# Mutations in a nanobody designed against lysozyme

The target is lysozyme: MKNLKDWIKKQEAFKSHPYLDTVGKLTIGWGRNIEDNGISKDEADYLFDNDFARCQRELAPFPWYVNSPQNVQDALMNMCFNLGIGRLLGFRKMIMALTAKDYTKAAIEALDSKWAEQVGQRAKDVALMMRQG

The starting nanobody, numbered sequentially along its chain, is: QVQLQESGGGLVQAGGSLRLSCAGSGRTSSVILMAWFRQAPGKEREFVSSIDLVTGATVYRDSVKGRFTIARDNAANAVYLQMNSLKPEDTAVYYCAAIDSDDGARYWGQGTQVTVSS

Structure prediction before any mutation:
């Protein structure tokens, strides 16, 4: 190997999902023992930026997202980050309201959900954001 | 279940045009959006354009605005992507996607190759 980093990565092999190493420690990636070592704030920020960008890409095809005001886009990004795009697309009445550019009704429909019951104040904050706050 | 079939790909010189077609079949009643994505070798699949099947509203990635046009066929469950002023950077496999309203399920075609030569 001409590059030590490449040699180590080849020996560790990449694992995208957690696994137990030979002594039973939760490990991921290029052999990171996350049970004992965790992740740093910088690493968490990197993961966050990737997850944030994923939500943007997942929402990009939808006219009701792209054509909405920034405050509504921020609310939808918050929901997508929390729920994932699949569950978000199940908010049919909210999406109908967004399509009609009725953001007051969209906020009401977002609150009329199991998600809102589960997350409590977060849902109220998001709904307020849709209404321009 | 939705089945998607792309067609219309090929080799074209820079500045040329191609028209991609995507036909949908099967259980399509809950499909709310049809879209085109593309993937160049070694890169992630990226959004190109979409059309809302209820309203007709469209979205384009910035790099294709003014060059590409998405439209649906009057026969429903089919979309076209008219690609004009093609650039070598547009070279990719183009995939048709359908997005279901119930749980966000995404259905993909097998893809059609577009190659733009300089």
């Amino acid at each position: 190997m001409k590059n030590l980093k490449d040699w180590i990565k080849k020996q560790e092999a990449f694992k995208s999902h957690p696994y137990l190493d030979t002594v039973g420690k939760l490990t991921i990636g290029w052999g990171r023992n996350i049970e004992d070592n965790g992740i740093s704030k910088d690493e968490a920020d990197y993961l966050f930026d990737n997850d944030f960008a994923r939500c943007q890409r997942e929402l990009a095809p939808f006219p009701w997202y792209v054509n909405s005001p920034q405050n509504v886009q921020d609310a939808l990004m918050n929901m997508c980050f929390n729920l994932g795009i699949g569950r978000l697309l199940g908010f049919r009445k909210m999406i109908m309201a967004l399509t009609a550019k009725d953001y007051t009704k969209a906020a009401i429909e977002a609150l009329d959900s199991k998600w809102a019951e589960q997350v409590g104040q977060r849902a109220k904050d998001v709904a307020l954001m849709m209404r321009q706050g | 279940q939705v089945q998607l079939q792309e067609s219309g790909g090929g080799l074209v010189q820079a500045g040329g045009s191609l028209r991609l077609s995507c036909a949908g079949s099967g259980r399509t009643s809950s499909v709310i959006l049809m879209a085109w994505f593309r993937q160049a070798p070694g890169k992630e699949r990226e959004f190109v354009s979409s059309i809302d099947l209820v309203t007709g509203a469209t979205v384009y990635r910035d790099s294709v605005k003014g060059r590409f046009t998405i439209a649906r066929d009057n026969a429903a469950n089919a979309v076209y992507l008219q690609m004009n002023s093609l650039k070598p950077e547009d070279t990719a496999v183009y995939y048709c996607a359908a997005i279901d309203s119930d749980d966000g399920a995404r259905y993909w075609g097998q893809g059609t190759q577009v190659t733009v030569s300089s």

All structures and outcomes here are computational predictions, not laboratory measurements.

Step 1. T55S, in CDR2, improves predicted binding over the starting design. Serine keeps threonine's hydroxyl and drops its methyl group, and both only graze the target's T99. Elsewhere, the binder's framework residue F47 loses its contact with the target's A60. Neither observation explains the gain, but T55S is carried into the working design.

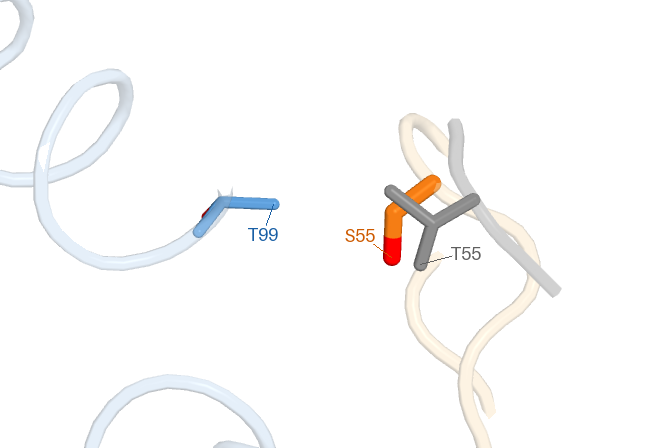
T55S beside the target's T99, with the old side chain in gray, the new one in orange and target residues in blue. The close-ups each come from a single predicted structure, whose polar contacts are dashed; the text follows the consensus of the predictions, so the two can differ.

Step 2. With D52E+S55R+T58D, all in CDR2, predicted binding is much weaker, and the binder can no longer be placed reliably. In the working design, D52 rests against the target's P63, while S55 and T58 skim the target's T99 and P63, respectively. Longer side chains and new charges may be hard to fit beside this proline, though the three effects cannot be separated. The mutations are dropped.

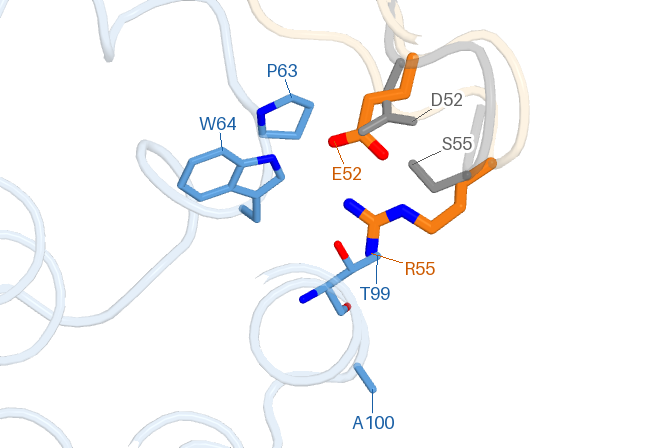
D52E and S55R, laid onto the earlier design's pose, with the target's P63, W64, T99 and A100.

Step 3. G56D+S101G+R106W greatly improves predicted binding. In CDR3, R106 only brushes the target's E58, whereas the tryptophan lies against the target's P61, and an aromatic face is a good partner for a proline ring. The binder's S101 hardly reaches the target's R92, but glycine hydrogen-bonds to it through the backbone, perhaps helped by its greater flexibility. Position 56, in CDR2, has no stable contact before or after. The two new interactions are plausible contributors, although neither is tested alone, and all three mutations are kept.

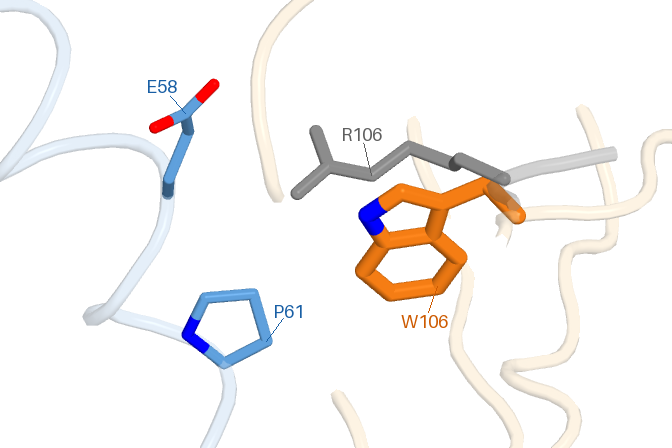
R106W with the target's E58 and P61.

Step 4. A57G leaves predicted binding essentially unchanged. This CDR2 alanine sits against the target's P63, and without its methyl group only a glancing contact remains. That bit of packing appears dispensable, a reminder that a residue can touch the target and contribute little. The working design keeps A57 at this step.

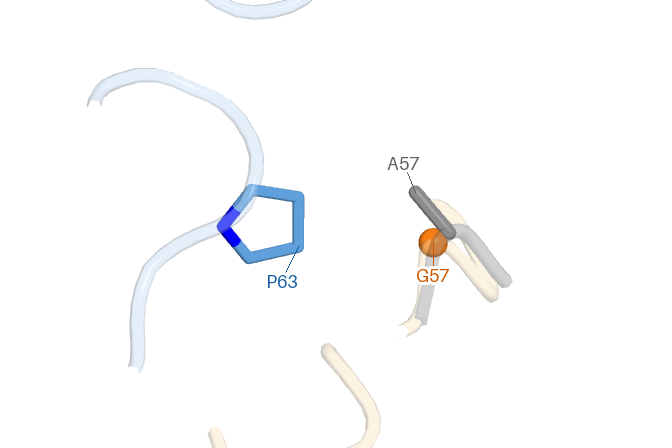
A57G beside the target's P63.

Step 5. Predicted binding is stronger with V54F+A57G+D103N. Position 54, in CDR2, has no persistent target contact as either residue, and G57 again loosens the contact with the target's P63. In CDR3, N103 just reaches the target's G86, where aspartate made no regular contact. The clearer changes are elsewhere: the binder's I32 now meets the target's F62 and L89, and the binder's V59 adds the target's P61. The loops may have settled into a closer hydrophobic fit. Since A57G alone was neutral, the gain probably involves the other mutations or the combination. All three join the working design.

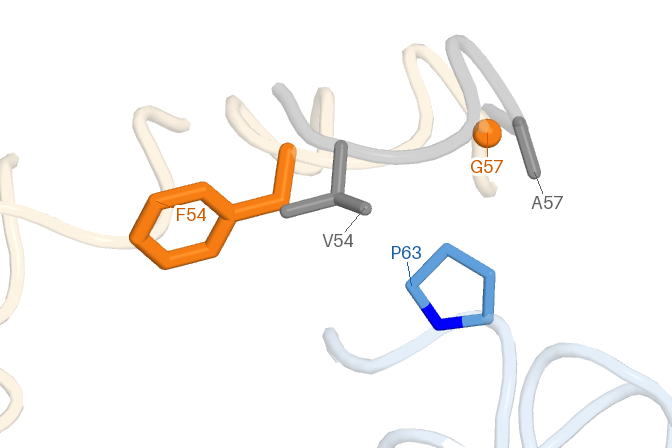
A57G and V54F, shown with the target's P63.

Step 6. S30G+V31I+A105R makes no appreciable difference to predicted binding. Positions 30 and 31 in CDR1 and 105 in CDR3 form no lasting contact with lysozyme, before or after. Even a long, charged arginine is tolerated here, presumably because it stays clear of the interface. None of the three is kept.

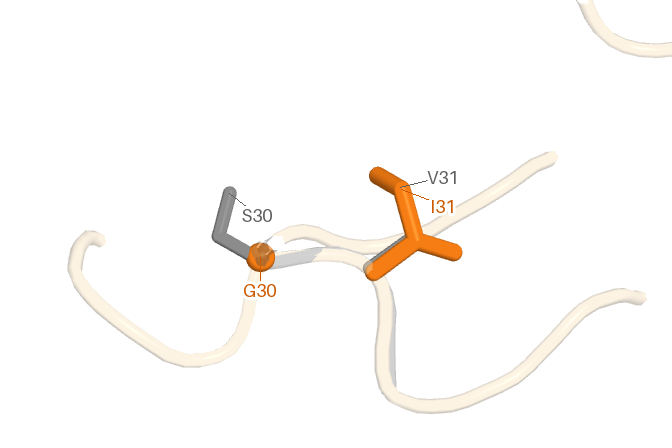
S30G and V31I, with no target residue close enough to be drawn.

Step 7. S50I+D52Y+G101N sharply reduces predicted binding, and no dependable complex emerges. In the working design, CDR2's S50 lies against the target's P61 and hydrogen-bonds to its backbone, D52 touches the target's P63, and G101 bonds to the target's R92. Isoleucine cannot make serine's side-chain hydrogen bond, and tyrosine needs far more room than aspartate. Either could matter, as could the loss of glycine, and the set is discarded.

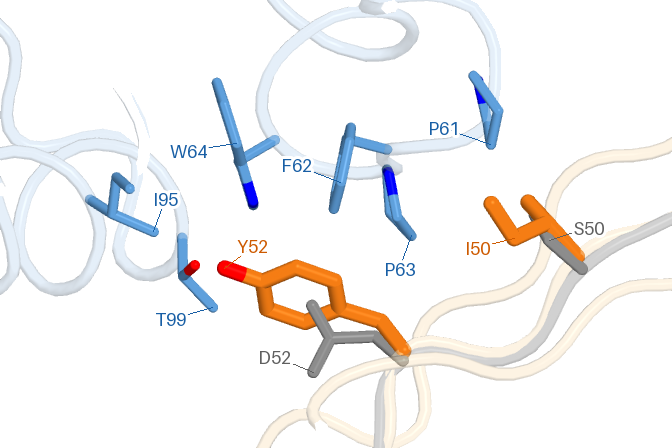
D52Y and S50I, laid onto the earlier design's pose, with the target's P61, F62, P63, W64, I95 and T99.

Step 8. With I32V+G101L+G104M, predicted binding is weaker. Shortening I32, in CDR1, removes its contacts with the target's F62 and L89. In CDR3, L101 leans on the target's R92 in place of glycine's backbone hydrogen bond, and the binder's D102 loses its salt bridge to that arginine. M104 presses against the target's L89, G90 and R92, where glycine only skirted I85, G86 and L89. The added packing seems not to make up for what is lost, so the working design stands.

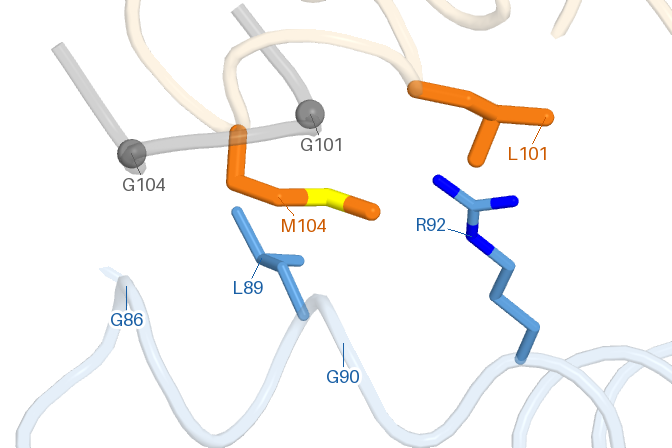
G104M and G101L with the target's G86, L89, G90 and R92.

Step 9. Predicted binding is about the same with S30G alone. Neither residue engages the target at this CDR1 position, in agreement with step 6. The backbone hydrogen bond from the binder's G101 to the target's R92 disappears without evident cost, which suggests that it is not essential. S30 stays.

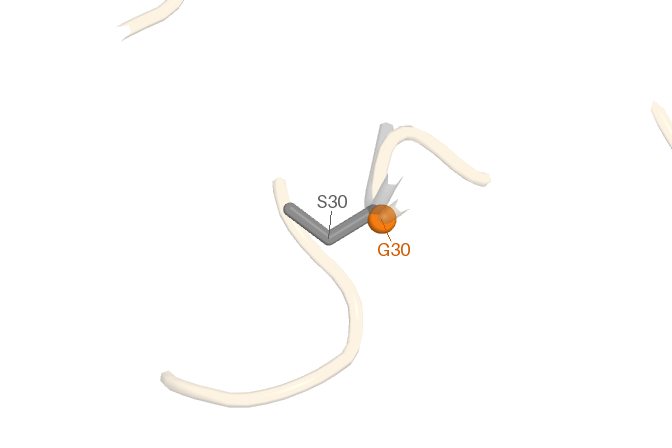
S30G, with no target residue near enough to appear.

Step 10. S50Y makes predicted binding far weaker, leaving the binder's position on the target uncertain. As a single mutation, it shows that this CDR2 site is sensitive in its own right. Serine fits against the target's P61 while hydrogen-bonding to its backbone. Tyrosine also has a hydroxyl, but carries it at the far end of a large ring, so it probably cannot reproduce that close arrangement. Serine is retained.

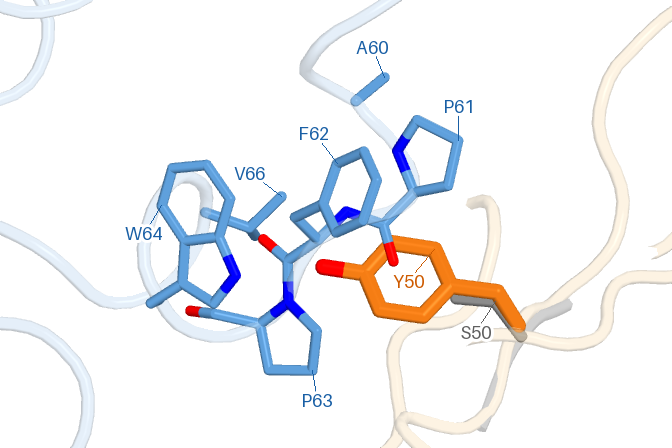
S50Y, laid onto the earlier design's pose, with the target's A60, P61, F62, P63, W64 and V66.

Step 11. L33F+V59F+G101S strongly reduces predicted binding and yields no trustworthy placement. In the working design, L33 in CDR1 nestles against the target's P61 and F62, and V59 in CDR2 against the target's P61, P63 and V66. Phenylalanine preserves their hydrophobic character but may be too bulky for these spaces. G101S restores a residue that the starting design accommodated, making the two rings the likelier cause, though neither is isolated. The set is dropped.

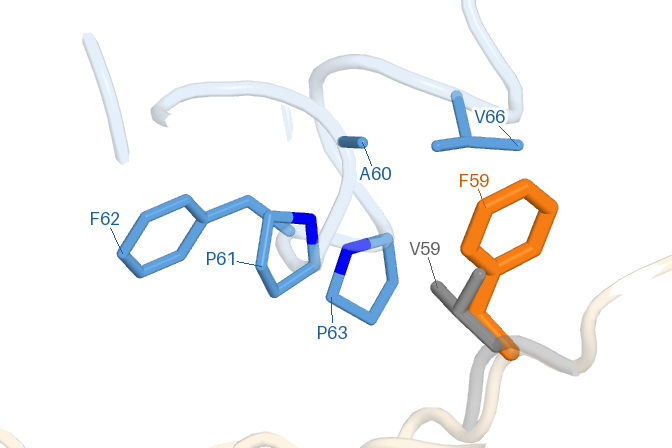
V59F, laid onto the earlier design's pose, with the target's A60, P61, F62, P63 and V66.

Step 12. Predicted binding is much weaker with T58V+I99E+G101E. Position 58 still only grazes the target's P63. In CDR3, E99 keeps isoleucine's contacts with the target's F62 and L89, but brings a charge to these nonpolar side chains. E101 keeps the backbone hydrogen bond to the target's R92 and adds packing against it. Meanwhile, the binder's I32, V59 and D102 lose their contacts with the target's F62, P61 and R92, respectively. The new charges may be unsettling the wider interface, and nothing is carried forward.

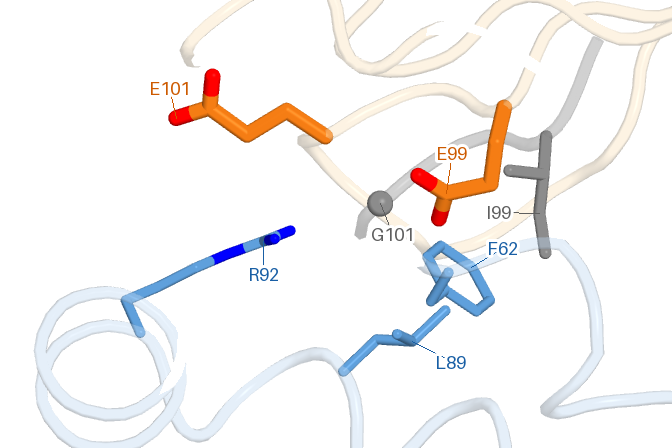
I99E and G101E with the target's F62, L89 and R92.

Step 13. D102N leaves predicted binding effectively unchanged. The CDR3 aspartate forms a salt bridge with the target's R92, whereas neutral asparagine gives that up and only brushes the target's G86. Water competes for charged groups at a protein surface, which may be why this pair is worth so little. Losing the bridge is therefore unlikely to explain steps 8 and 12 by itself. The working design keeps D102.

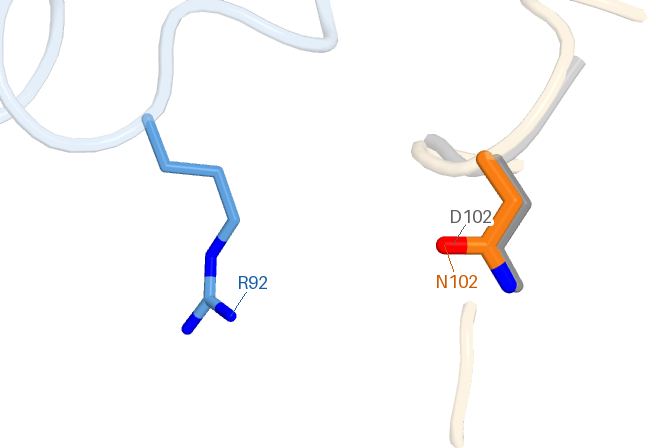
D102N beside the target's R92.

Step 14. S50F+G101E+N103V brings a large drop in predicted binding, with no reliable binding arrangement. Phenylalanine removes the hydroxyl that bonds to the backbone of the target's P61 and adds a ring, much like the tyrosine of step 10. That could be enough. However, the CDR3 mutations also replace residues that touch the target's R92 and, faintly, G86, so their share is unknown. All three are discarded.

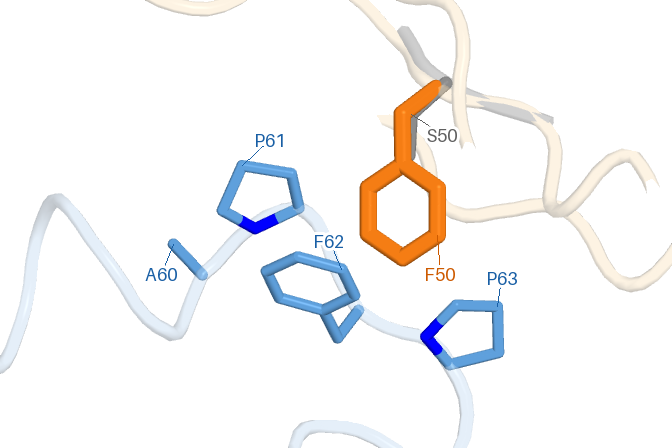
S50F, laid onto the earlier design's pose, with the target's A60, P61, F62 and P63.

Step 15. I99E on its own reduces predicted binding. Glutamate still lies against the target's F62 and L89, but neither side chain can compensate a carboxylate for the water it would shed there. The binder's W106 also loses its contact with the target's P61. A residue can thus keep its neighbors and still suit them poorly. The decline is smaller than in step 12, suggesting that the other mutations added to that loss. I99 stays.

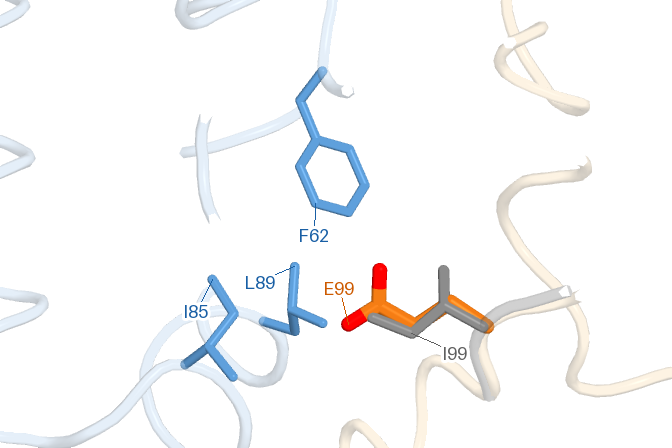
I99E with the target's F62, I85 and L89.

Step 16. With V31I+D100S+W106R, predicted binding is greatly reduced. Position 31 remains out of contact, and CDR3 position 100 only skims the target's L89 as either residue. Restoring arginine at 106 trades the packing against the target's P61 for faint contacts with the target's R57 and E58. The binder's G101 also loses its hydrogen bond to the target's R92. Read alongside steps 3, 6 and 9, this points toward the tryptophan as important, although D100S could contribute. The working design stands.

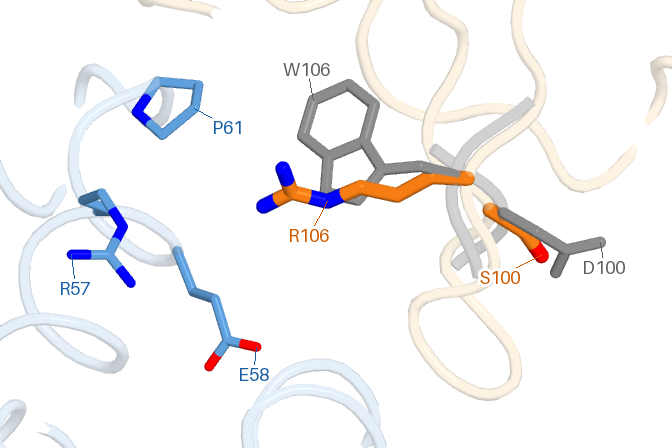
W106R and D100S, shown with the target's R57, E58 and P61.

Step 17. Predicted binding is far weaker for S50D+D52L+S55T, all in CDR2, and the modelled placement is unreliable. Aspartate at 50 would normally be unable to donate a hydrogen bond to the backbone of the target's P61, as serine can. Leucine replaces the polar D52 beside the target's P63, and S55T reverses step 1 near the target's T99. Losing the serine hydroxyl at 50 is a plausible cause, but the effects are entangled. None is kept.

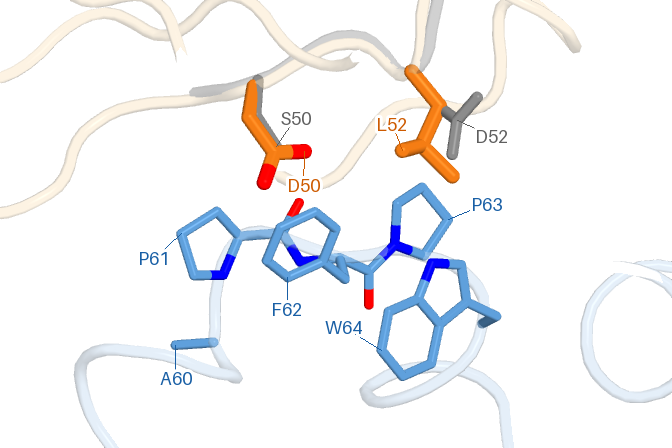
D52L and S50D, laid onto the earlier design's pose, with the target's A60, P61, F62, P63 and W64.

Step 18. I32L+S50A+T58S also makes predicted binding much weaker, without a credible pose. Leucine changes the branching of a CDR1 side chain that touches the target's F62 and L89, while T58S trims a marginal contact with the target's P63. Alanine at 50 is smaller than serine, so crowding there cannot account for this result. A missing or misplaced hydrogen bond to the target's P61 fits every substitution at 50, although I32L may also matter here. The set is dropped.

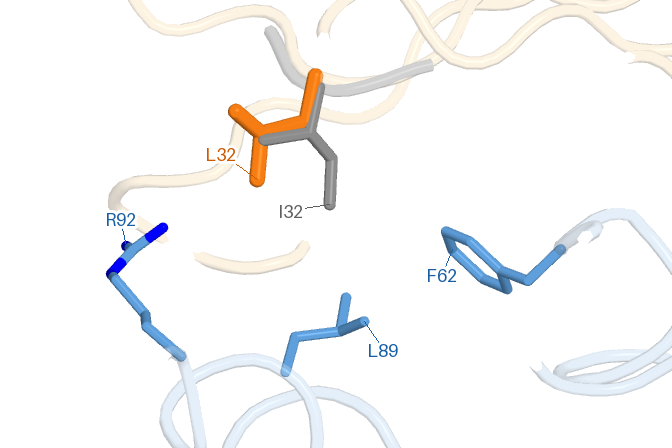
I32L, laid onto the earlier design's pose, with the target's F62, L89 and R92.

The best design overall comes from step 5 and carries V54F+T55S+G56D+A57G+S101G+D103N+R106W. Its predicted binding is much stronger than that of the starting design, and its interface is modelled with confidence.

Its sequence is: QVQLQESGGGLVQAGGSLRLSCAGSGRTSSVILMAWFRQAPGKEREFVSSIDLFSDGTVYRDSVKGRFTIARDNAANAVYLQMNSLKPEDTAVYYCAAIDGDNGAWYWGQGTQVTVSS

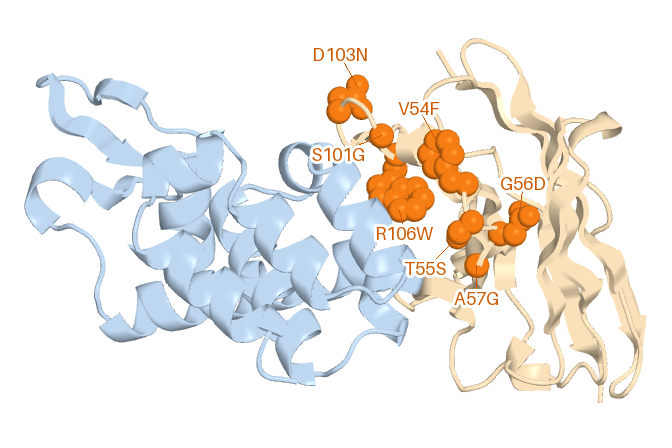
The whole final complex, with the target in pale blue, the binder in pale orange and side chains that differ from the start as orange spheres.

The predictions favor a binder that fits closely around a largely nonpolar patch of lysozyme: the loop residues P61 and F62, and the helix residues P63, V66 and L89. On the binder, I32 and I99 cover the target's F62 and L89, while L33 and V59 meet the proline-containing stretch. Medium-sized aliphatic side chains appear to suit these positions. Aromatic rings at binder positions 47 and 106 lie against the target's P61, and tryptophan looks preferable to arginine at 106.

Among the polar residues, the predictions most clearly favor serine at binder position 50, small and able to hydrogen-bond to the backbone of the target's P61. D52 is worth keeping, though it is never changed alone, and serine is preferred to threonine at 55. The bonds from the binder's G101 and D102 to the target's R92 seem individually dispensable, and binder positions 30, 31, 57 and 105 tolerate the changes tried.

The clearest things to avoid are a bulky ring at binder position 50 and a negative charge at binder position 99. Evidence from combined mutations also argues against other replacements at 50, enlarging L33 or V59, and shortening or reshaping I32.